# Substitutions in a minibinder against a phage head-tail adapter protein

The target is a phage head-tail adapter protein from Methanobrevibacter, or possibly one domain of it.

Target sequence: MTIPLFPNEEMCIYTLENKGYDYYGQNNEYVFKEKASIDMQPYSPSSSLREFGKILEDTYTVIFDIDVEISDTDQIIINNVKYEIVGSVETWNHGVLPHKEMLIKKLRKGDP

Starting binder sequence: PSPAEKLREAFELIRLAMADPREFEVGLRFLRQYARYVKQHPEVLALARRDMRELYKRYRDDPDFLEIYRSVMNQ

A model of the two together, with the target as the first chain:
């Protein structure tokens, strides 16, 4: 049995790489790192309030395999939509369902 | 594996996770995946209802569980 038990989406992970220096300074680019099967669920308003003290819009819980490497500064693309990671990636490396999970928020045009 | 075989294997893990208070919330997150899969595979509905009745014996007072329970039983 693999994690997620019943995947419903696929995420593409892009990581920021230092490509060296050019005329204007340090050159950093997002490059493709890995593709992973995930479970993506809407993050509920009650969980938002309990965990963050406010309702988080366009926010999803993502569950994936413990062997997937991800940094909290990586960009996530699912179905051609960009997401940012909210907070940090949690690793659950004990018990009967070892996995990683994170919250992601849809990036709107103009968001930093 | 068939949908029924996947559901049986997943339920064993979910049941064990929910039985441990430290993993209960993890178990619920995976039970939501389970419930979504049942909607996609109506042939497993009878098995899913049996699994839900088993969990109901212990978790009937948990509102997050009841939400999932109703979503399976009312299909």
């Amino acid at each position: 049995m693999t994690i997620p038990l019943f995947p419903n989406e696929e995420m593409c992970i892009y990581t920021l790489e230092n490509k060296g220096y050019d005329y204007y300074g340090q050159n950093n680019e997002y490059v493709f790192k890995e593709k992973a099967s995930i479970d993506m669920q809407p993050y509920s308003p009650s969980s938002s309030l309990r965990e963050f003290g406010k309702i988080l819009e366009d926010t999803y819980t993502v569950i994936f395999d413990i062997d997937v490497e991800i940094s909290d500064t990586d960009q996530i693309i699912i179905n051609n939509v960009k997401y940012e990671i909210v907070g940090s990636v949690e690793t659950w490396n004990h018990g009967v369902l070892p996995h990683k999970e994170m919250l992601i928020k849809k990036l709107r045009k103009g968001d930093p | 594996p068939s949908p029924a075989e996947k559901l049986r294997e997943a339920f064993e893990l979910i049941r064990l996770a929910m039985a441990d208070p430290r993993e209960f919330e993890v178990g619920l997150r995976f039970l939501r995946q389970y419930a979504r899969y049942v909607k996609q595979h109506p042939e497993v509905l009878a098995l899913a209802r049996r699994d839900m009745r088993e969990l109901y014996k212990r978790y009937r007072d948990d509102p997050d569980f009841l939400e999932i329970y109703r979503s399976v039983m009312n299909q």

All structures here are generated by a model, and the effects on binding are predicted from them rather than measured.

## Mutant 1: p.Glu9Arg/p.Leu16Val

This mutant is predicted to be about as good a binder as the starting design, which remains the current lead. In binder helix 1, Arg9 lies against target Met1 as glutamate did, and the shorter Val16 still reaches target Val96. Charge at position 9 appears to matter little.

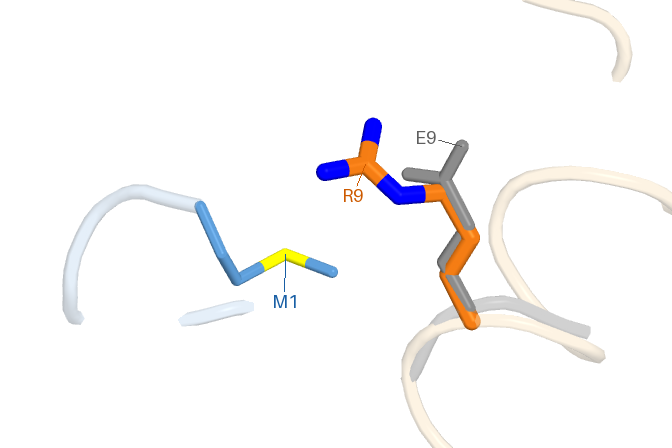
p.Glu9Arg beside target Met1, with the old side chain gray, the new one orange and the target blue. Only one of the repeated predictions is pictured each time, with dashes for its possible hydrogen bonds; some don't hold up in repeat predictions, and the text doesn't count them.

## Mutant 2: p.Leu13Val/p.Ile14Thr

The mutant is computed to bind less strongly than the current lead. In the lead's helix 1, Leu13 touches target Met1 and Leu97, and Ile14 touches target Leu5. The mutant cannot be placed reliably, but its smaller side chains, one polar, plausibly cover this hydrophobic surface less well.

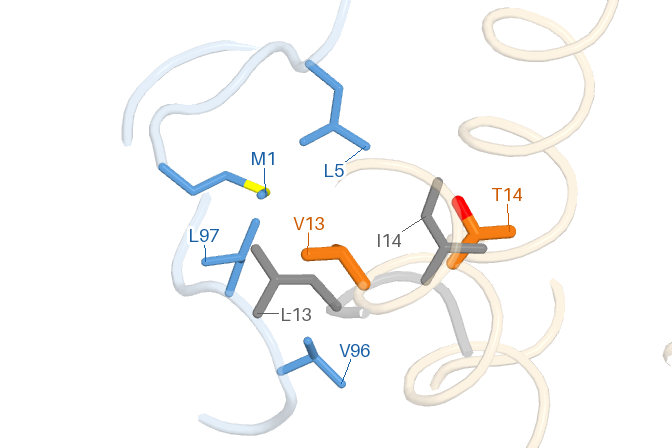
p.Leu13Val/p.Ile14Thr with target Met1, Leu5, Val96 and Leu97.

## Mutant 3: p.Leu16Met/p.Gln33Met

This pair is expected to make binding neither tighter nor looser, and is not kept. Binder Met16 still meets target Val96. In binder helix 2, Met33 gives up glutamine's hydrogen bonds to the backbone of target Leu5 and Phe6 but adds packing against target Pro4 and Ile63. That packing, with new contacts from binder Ala17 and Glu23 to target Leu97, may offset the loss.

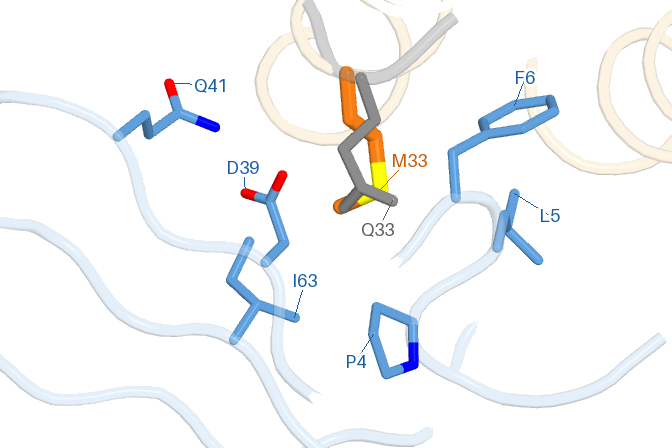
p.Gln33Met with target Pro4, Leu5, Phe6, Asp39 and Ile63.

## Mutant 4: p.Ala10Ile/p.Arg36Asn

In the prediction, this mutant performs worse than the current lead. Binder Ile10 adds a contact with target Leu5. In helix 2, however, binder Arg36 had a hydrogen bond to the target Phe6 backbone, packing against target Asn8 and a salt bridge to target Asp39, whereas Asn36 only grazes target Gln41. Binder Arg29 and Arg32 also lose their hold on that glutamine, so the cost may be spread along the helix.

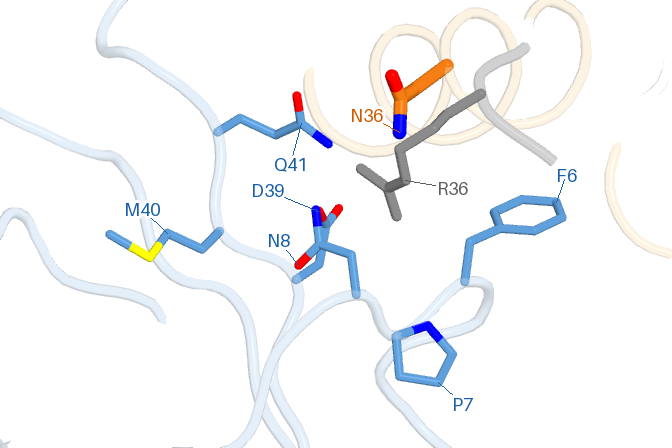
p.Arg36Asn with target Phe6, Asn8, Asp39 and Gln41.

## Mutant 5: p.Glu23Leu/p.Arg32Glu

Introducing these substitutions brings a decline in predicted binding. Leu23, in a binder loop, keeps target Gly95 and adds target His94. Binder Glu32 loses arginine's contact with target Gln41, and hydrogen bonds from binder Arg29 and Arg36 disappear too. The charge reversal may unsettle helix 2, though it is not tested alone.

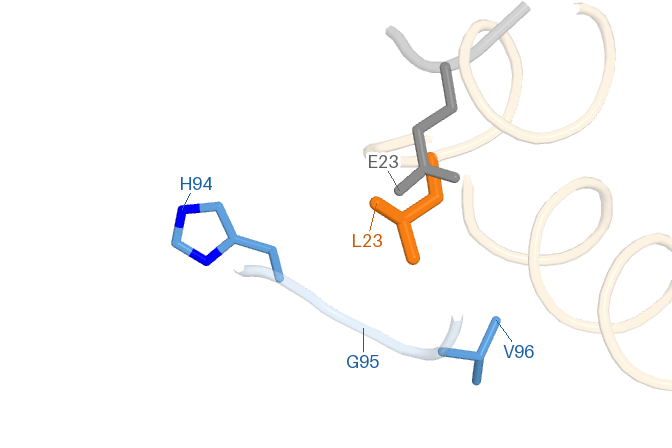
p.Glu23Leu with target His94, Gly95 and Val96.

## Mutant 6: p.Glu9Tyr/p.Arg36Ser

Predicted affinity is neither clearly raised nor lowered, and the current lead stays. Binder Tyr9 still rests on target Met1. Binder Ser36 trades arginine's contacts for a hydrogen bond to target Gln41, while binder Glu23 gains one to the target Leu97 backbone. The Arg36 salt bridge therefore seems dispensable when other contacts compensate.

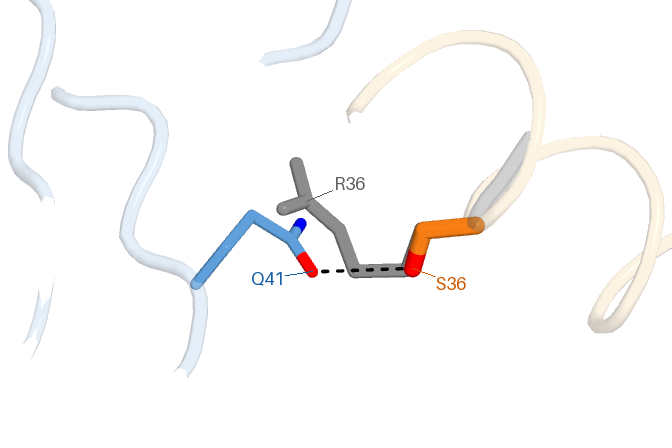
p.Arg36Ser beside target Gln41, with the old binder laid onto the new pose.

## Mutant 7: p.Leu13Lys/p.Phe30Tyr

This mutant is modelled as a worse binder than the current lead. Phe30, in the lead's helix 2, sits among target Ile3, Leu5, Ile63, Leu97 and His99, and binder Leu13 also touches target Leu97. No dependable structure emerges for the mutant, but bringing a charge and a hydroxyl into this largely nonpolar patch is probably costly.

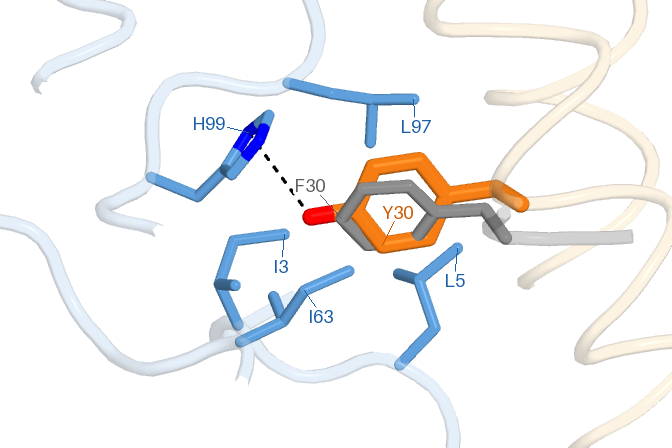
p.Phe30Tyr with target Ile3, Leu5, Ile63, Leu97 and His99.

## Mutant 8: p.Ala17Leu/p.Glu23Gln

The mutant is predicted to bind far less strongly than the current lead. The lead's Ala17, in helix 1, just brushes target Val96 and Leu97, and its Glu23 lies against target Gly95. Leucine may be too bulky beside this target loop, but the mutant's position is too uncertain to show it.

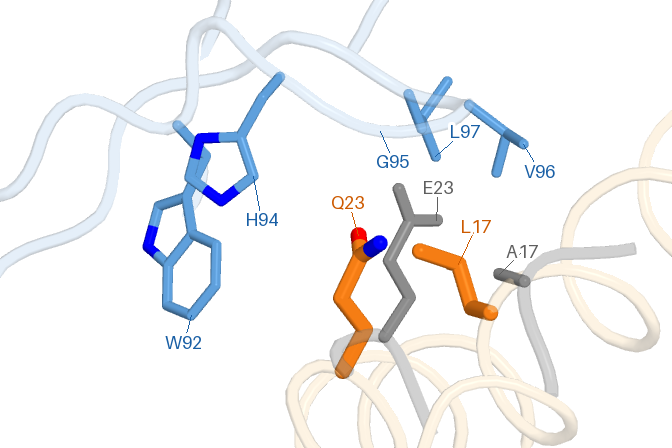
p.Ala17Leu/p.Glu23Gln with target Trp92, His94, Gly95, Val96 and Leu97.

## Mutant 9: p.Ile14Trp/p.Glu23Ser

These substitutions are expected to make a much looser binder than the current lead. Tryptophan could crowd target Leu5, which binder Ile14 touches, and serine may fall short of target Gly95. Without a trustworthy model of the complex, both ideas remain conjecture.

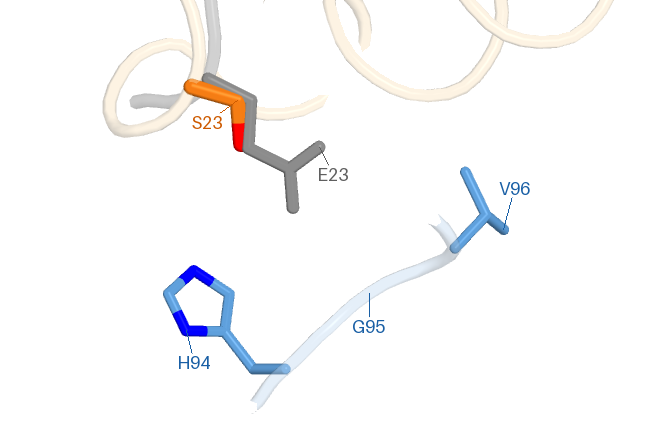
p.Glu23Ser with target His94, Gly95 and Val96.

## Mutant 10: p.Pro3Arg/p.Asp64Glu

This mutant is computed to perform better than the current lead and replaces it. Binder position 3 makes no lasting target contact before or after. In binder helix 4, Asp64 had none either, but Glu64 hydrogen-bonds to target Ser44 and Ser46. Its extra methylene plausibly brings the carboxylate within reach, although a contribution from Arg3 cannot be excluded.

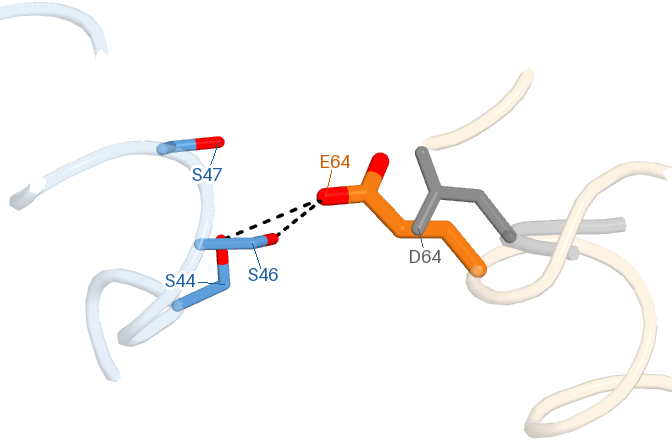
p.Asp64Glu with target Ser44, Ser46 and Ser47.

## Mutant 11: p.Leu7Phe/p.Leu13Phe

With this pair comes a decline in predicted binding. Binder Phe7 settles against target Phe6, which leucine only skimmed, but binder Phe13 loses target Leu97 while keeping target Met1. Contacts from binder Lys6 and Glu9 also go, as does a salt bridge from binder Glu25 to target Arg50. Despite gains elsewhere, the larger rings may shift how helix 1 sits.

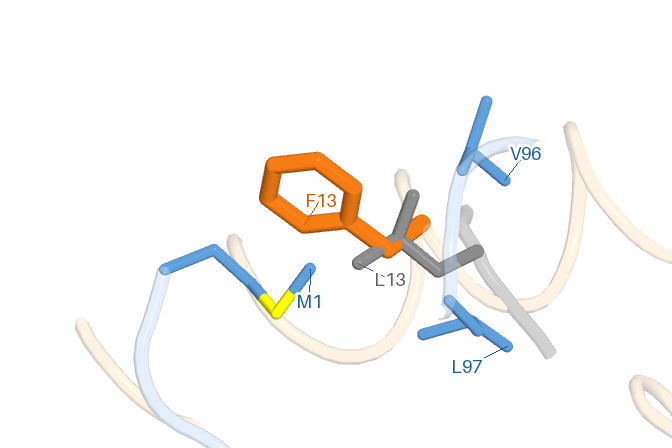
p.Leu13Phe with target Met1, Val96 and Leu97.

## Mutant 12: p.Ala10Leu/p.Gln33Met

Predicted affinity is raised, and this mutant becomes the current lead. Binder Leu10 offers target Phe6 more hydrophobic surface than alanine, and binder Arg3 and Leu7 now close on that residue too. Binder Met33 lies against target Leu5, Phe6 and Asp39 without glutamine's hydrogen bonds. Since Met33 was also in the neutral mutant 3, Leu10 is the likelier contributor, though it is not isolated.

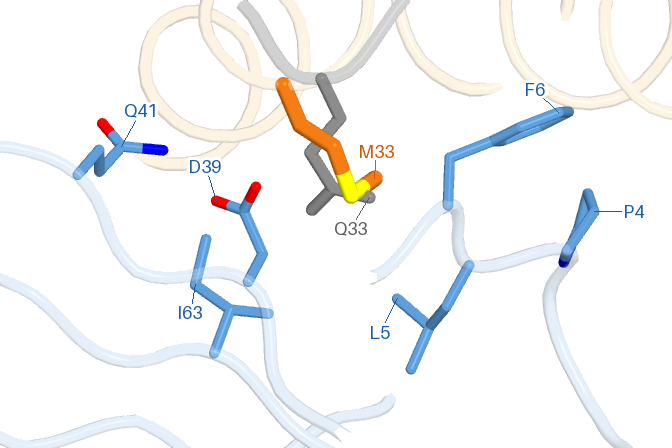
p.Gln33Met with target Pro4, Leu5, Phe6, Asp39, Gln41 and Ile63.

## Mutant 13: p.Met33Gln/p.Met52Leu

This mutant is predicted to be a better binder than the current lead, and both substitutions are carried forward. The restored binder Gln33 regains hydrogen bonds to the backbone of target Leu5 and Phe6 and adds one to target Asp39. Binder Lys6 now bonds to the target Leu5 backbone as well. An amide, both donor and acceptor, seems well suited to this exposed main chain. Position 52, in binder helix 3, stays off the interface but could act through the fold.

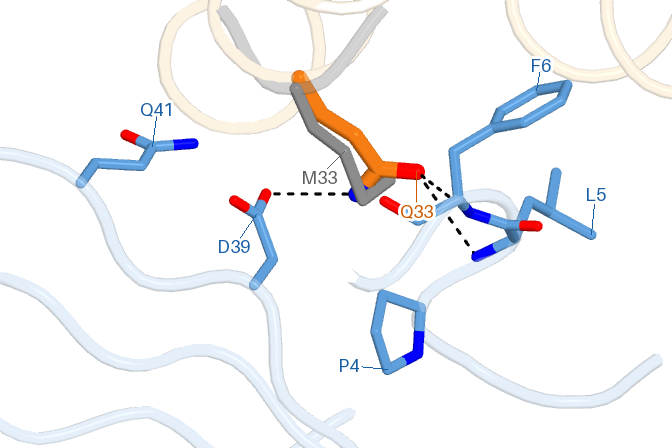
p.Met33Gln with target Pro4, Leu5, Phe6, Asp39 and Gln41.

## Mutant 14: p.Glu25Asp/p.Gln33Leu

In the model, this mutant binds far less strongly than the current lead. Binder Asp25 loses the salt bridge to target Arg50, presumably for lack of reach. Binder Leu33 retains only packing against target Asp39. Methionine was tolerated here without hydrogen bonds, so leucine's branched shape or the lost salt bridge may explain the difference.

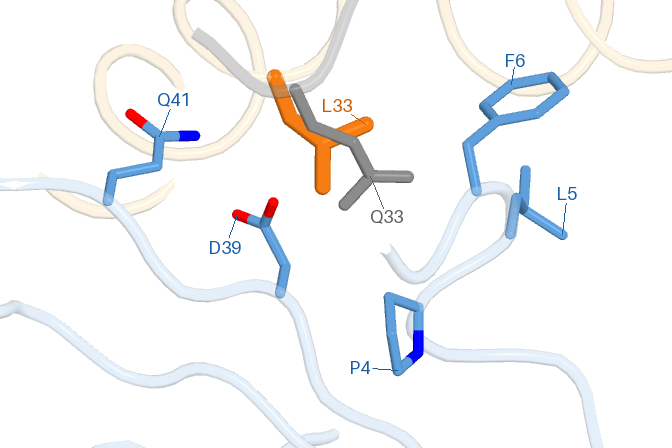
p.Gln33Leu with target Pro4, Leu5, Phe6, Asp39 and Gln41.

## Mutant 15: p.Tyr37Leu/p.Glu64Asn

The pair is expected to loosen binding greatly. Binder Asn64 loses the hydrogen bond that glutamate makes to target Ser47 in the current lead. Leu37, in binder helix 2, still touches target Phe6, but binder Leu10 no longer does, and binder Gln33 loses its bonds to the target backbone. The tyrosine ring may help organize that cluster, so either substitution could be responsible.

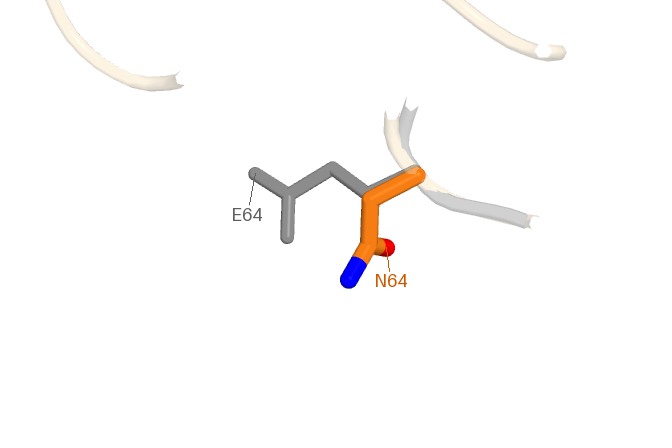
p.Glu64Asn, with the old binder laid onto the new pose and no target residue near enough to draw.

## Mutant 16: p.Leu16Val/p.Phe30Gln

This mutant is computed to perform far worse than the current lead. Binder Val16 keeps target Val96, as in the neutral mutant 1, which points to position 30. Binder Gln30 leaves target Ile3, Ile63, Leu97 and His99, and hydrogen-bonds to target Asp39 and the backbone of target Leu5 and Phe6. Binder Lys6 loses its contacts too. The new polar bonds apparently cannot replace the aromatic packing.

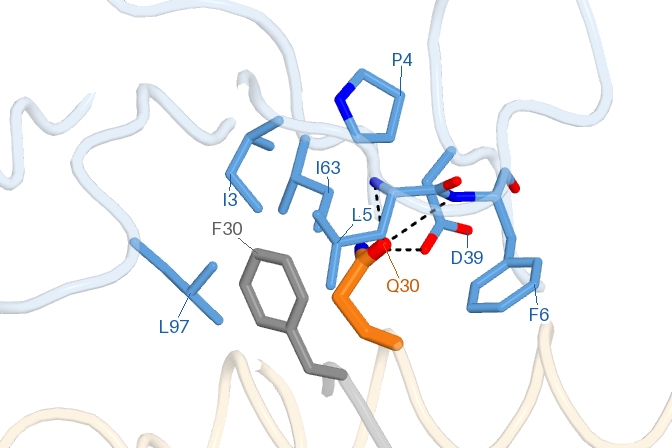
p.Phe30Gln with target Ile3, Leu5, Phe6, Asp39, Ile63 and Leu97.

## Mutant 17: p.Lys6Phe/p.Arg29Asp

Introducing these substitutions gives a steep decline in predicted binding. The lead's Lys6 holds target Leu5 and Phe6, while its Arg29 lies along target Ile63 and forms a salt bridge with target Glu101. Aspartate would probably repel that glutamate, but the mutant has no reliable placement, and the two effects cannot be separated.

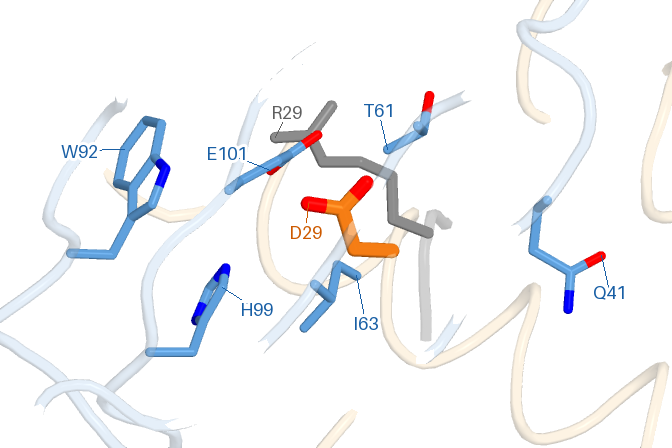
p.Arg29Asp with target Gln41, Ile63, Trp92, His99 and Glu101.

## Mutant 18: p.Val26Ser/p.Phe30Tyr

Relative to the current lead, modelled affinity is sharply lowered. Val26, in binder helix 2, nestles against target Trp92, Leu97 and His99, whereas serine hardly reaches the two rings. Binder Tyr30 gains a hydrogen bond to target His99 but loses target Ile3 and Ile63. Added polarity again appears to suit this patch poorly.

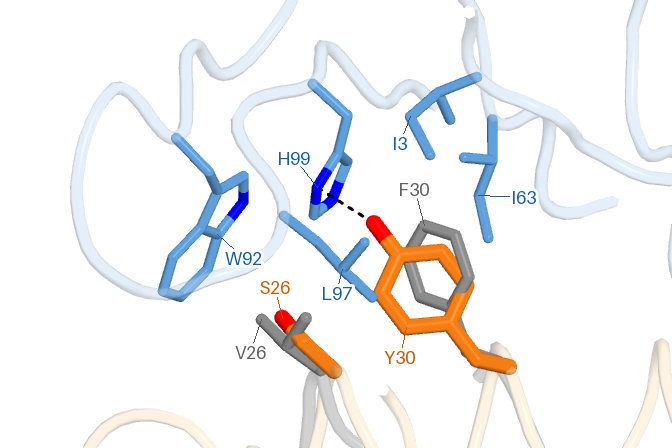
p.Val26Ser/p.Phe30Tyr with target Ile3, Ile63, Trp92, Leu97 and His99.

## Mutant 19: p.Gln33Arg/p.Arg36Gln

This mutant is predicted to be a far worse binder than the current lead. Binder Arg33 takes over the salt bridge to target Asp39 and hydrogen-bonds to target Thr61, while binder Gln36 merely rests on target Gln41. Neither position now holds the backbone of target Leu5 or Phe6, which suggests that pairing with the aspartate cannot make up for releasing that loop.

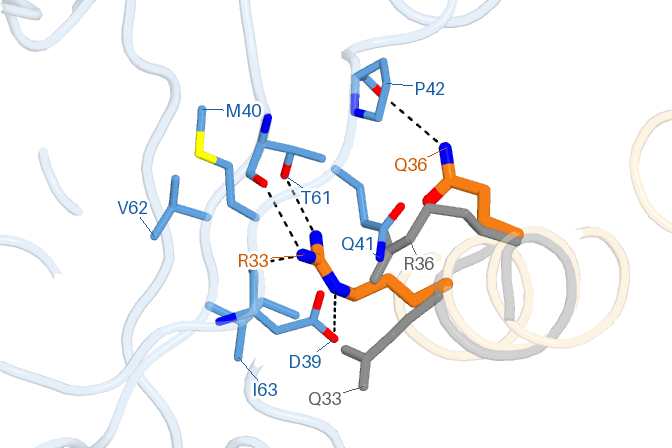
p.Gln33Arg/p.Arg36Gln with target Asp39, Gln41, Thr61 and Ile63, the old binder laid onto the new pose.

## The final design

The best design is mutant 13, which carries p.Pro3Arg/p.Ala10Leu/p.Met52Leu/p.Asp64Glu relative to the start. It is predicted to bind far better than the starting design, and its interface is modelled with confidence.

Final binder sequence: PSRAEKLRELFELIRLAMADPREFEVGLRFLRQYARYVKQHPEVLALARRDLRELYKRYRDDPEFLEIYRSVMNQ

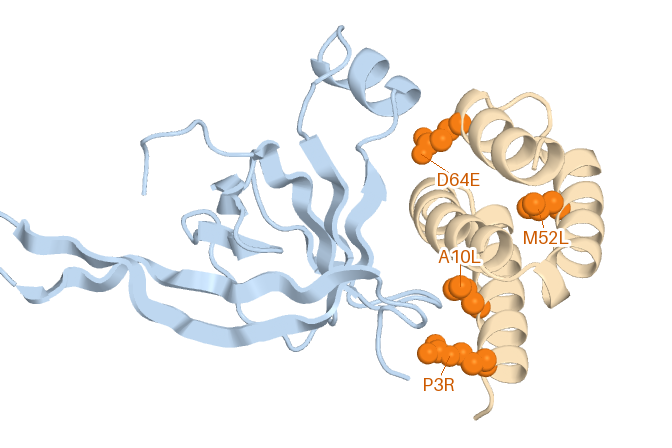
The whole final complex, with the target pale blue, the binder pale orange and side chains that differ from the start as orange spheres.

## What this target wants from a binder

Because substitutions come in pairs, preferences at single positions are inferences. The predictions favor a hydrophobic center, with binder Leu13, Val26 and Phe30 around target Leu97 and the nearby nonpolar and aromatic residues. They also favor enclosing target Phe6 with binder Lys6, Leu7, Leu10 and Tyr37.

Around these patches, they favor polar side chains with enough reach: binder Gln33 for the backbone of target Leu5 and Phe6, Arg29 for target Glu101, Glu25 for target Arg50, and Glu64 for the cluster around target Ser46. Binder Arg32 and Arg36 suit target Gln41 and Asp39, respectively. Methionine at binder position 33 and serine at 36 are tolerated in some combinations, and positions 9 and 16 appear permissive.

The predictions disfavor polar replacements at binder positions 13, 26 and 30, resizing Leu13, extra bulk at 14 or 17, acidic residues at 29 or 32, and shorter side chains at 25 or 64. Every mutant that replaces binder Glu23 also fares worse, so it is safest kept.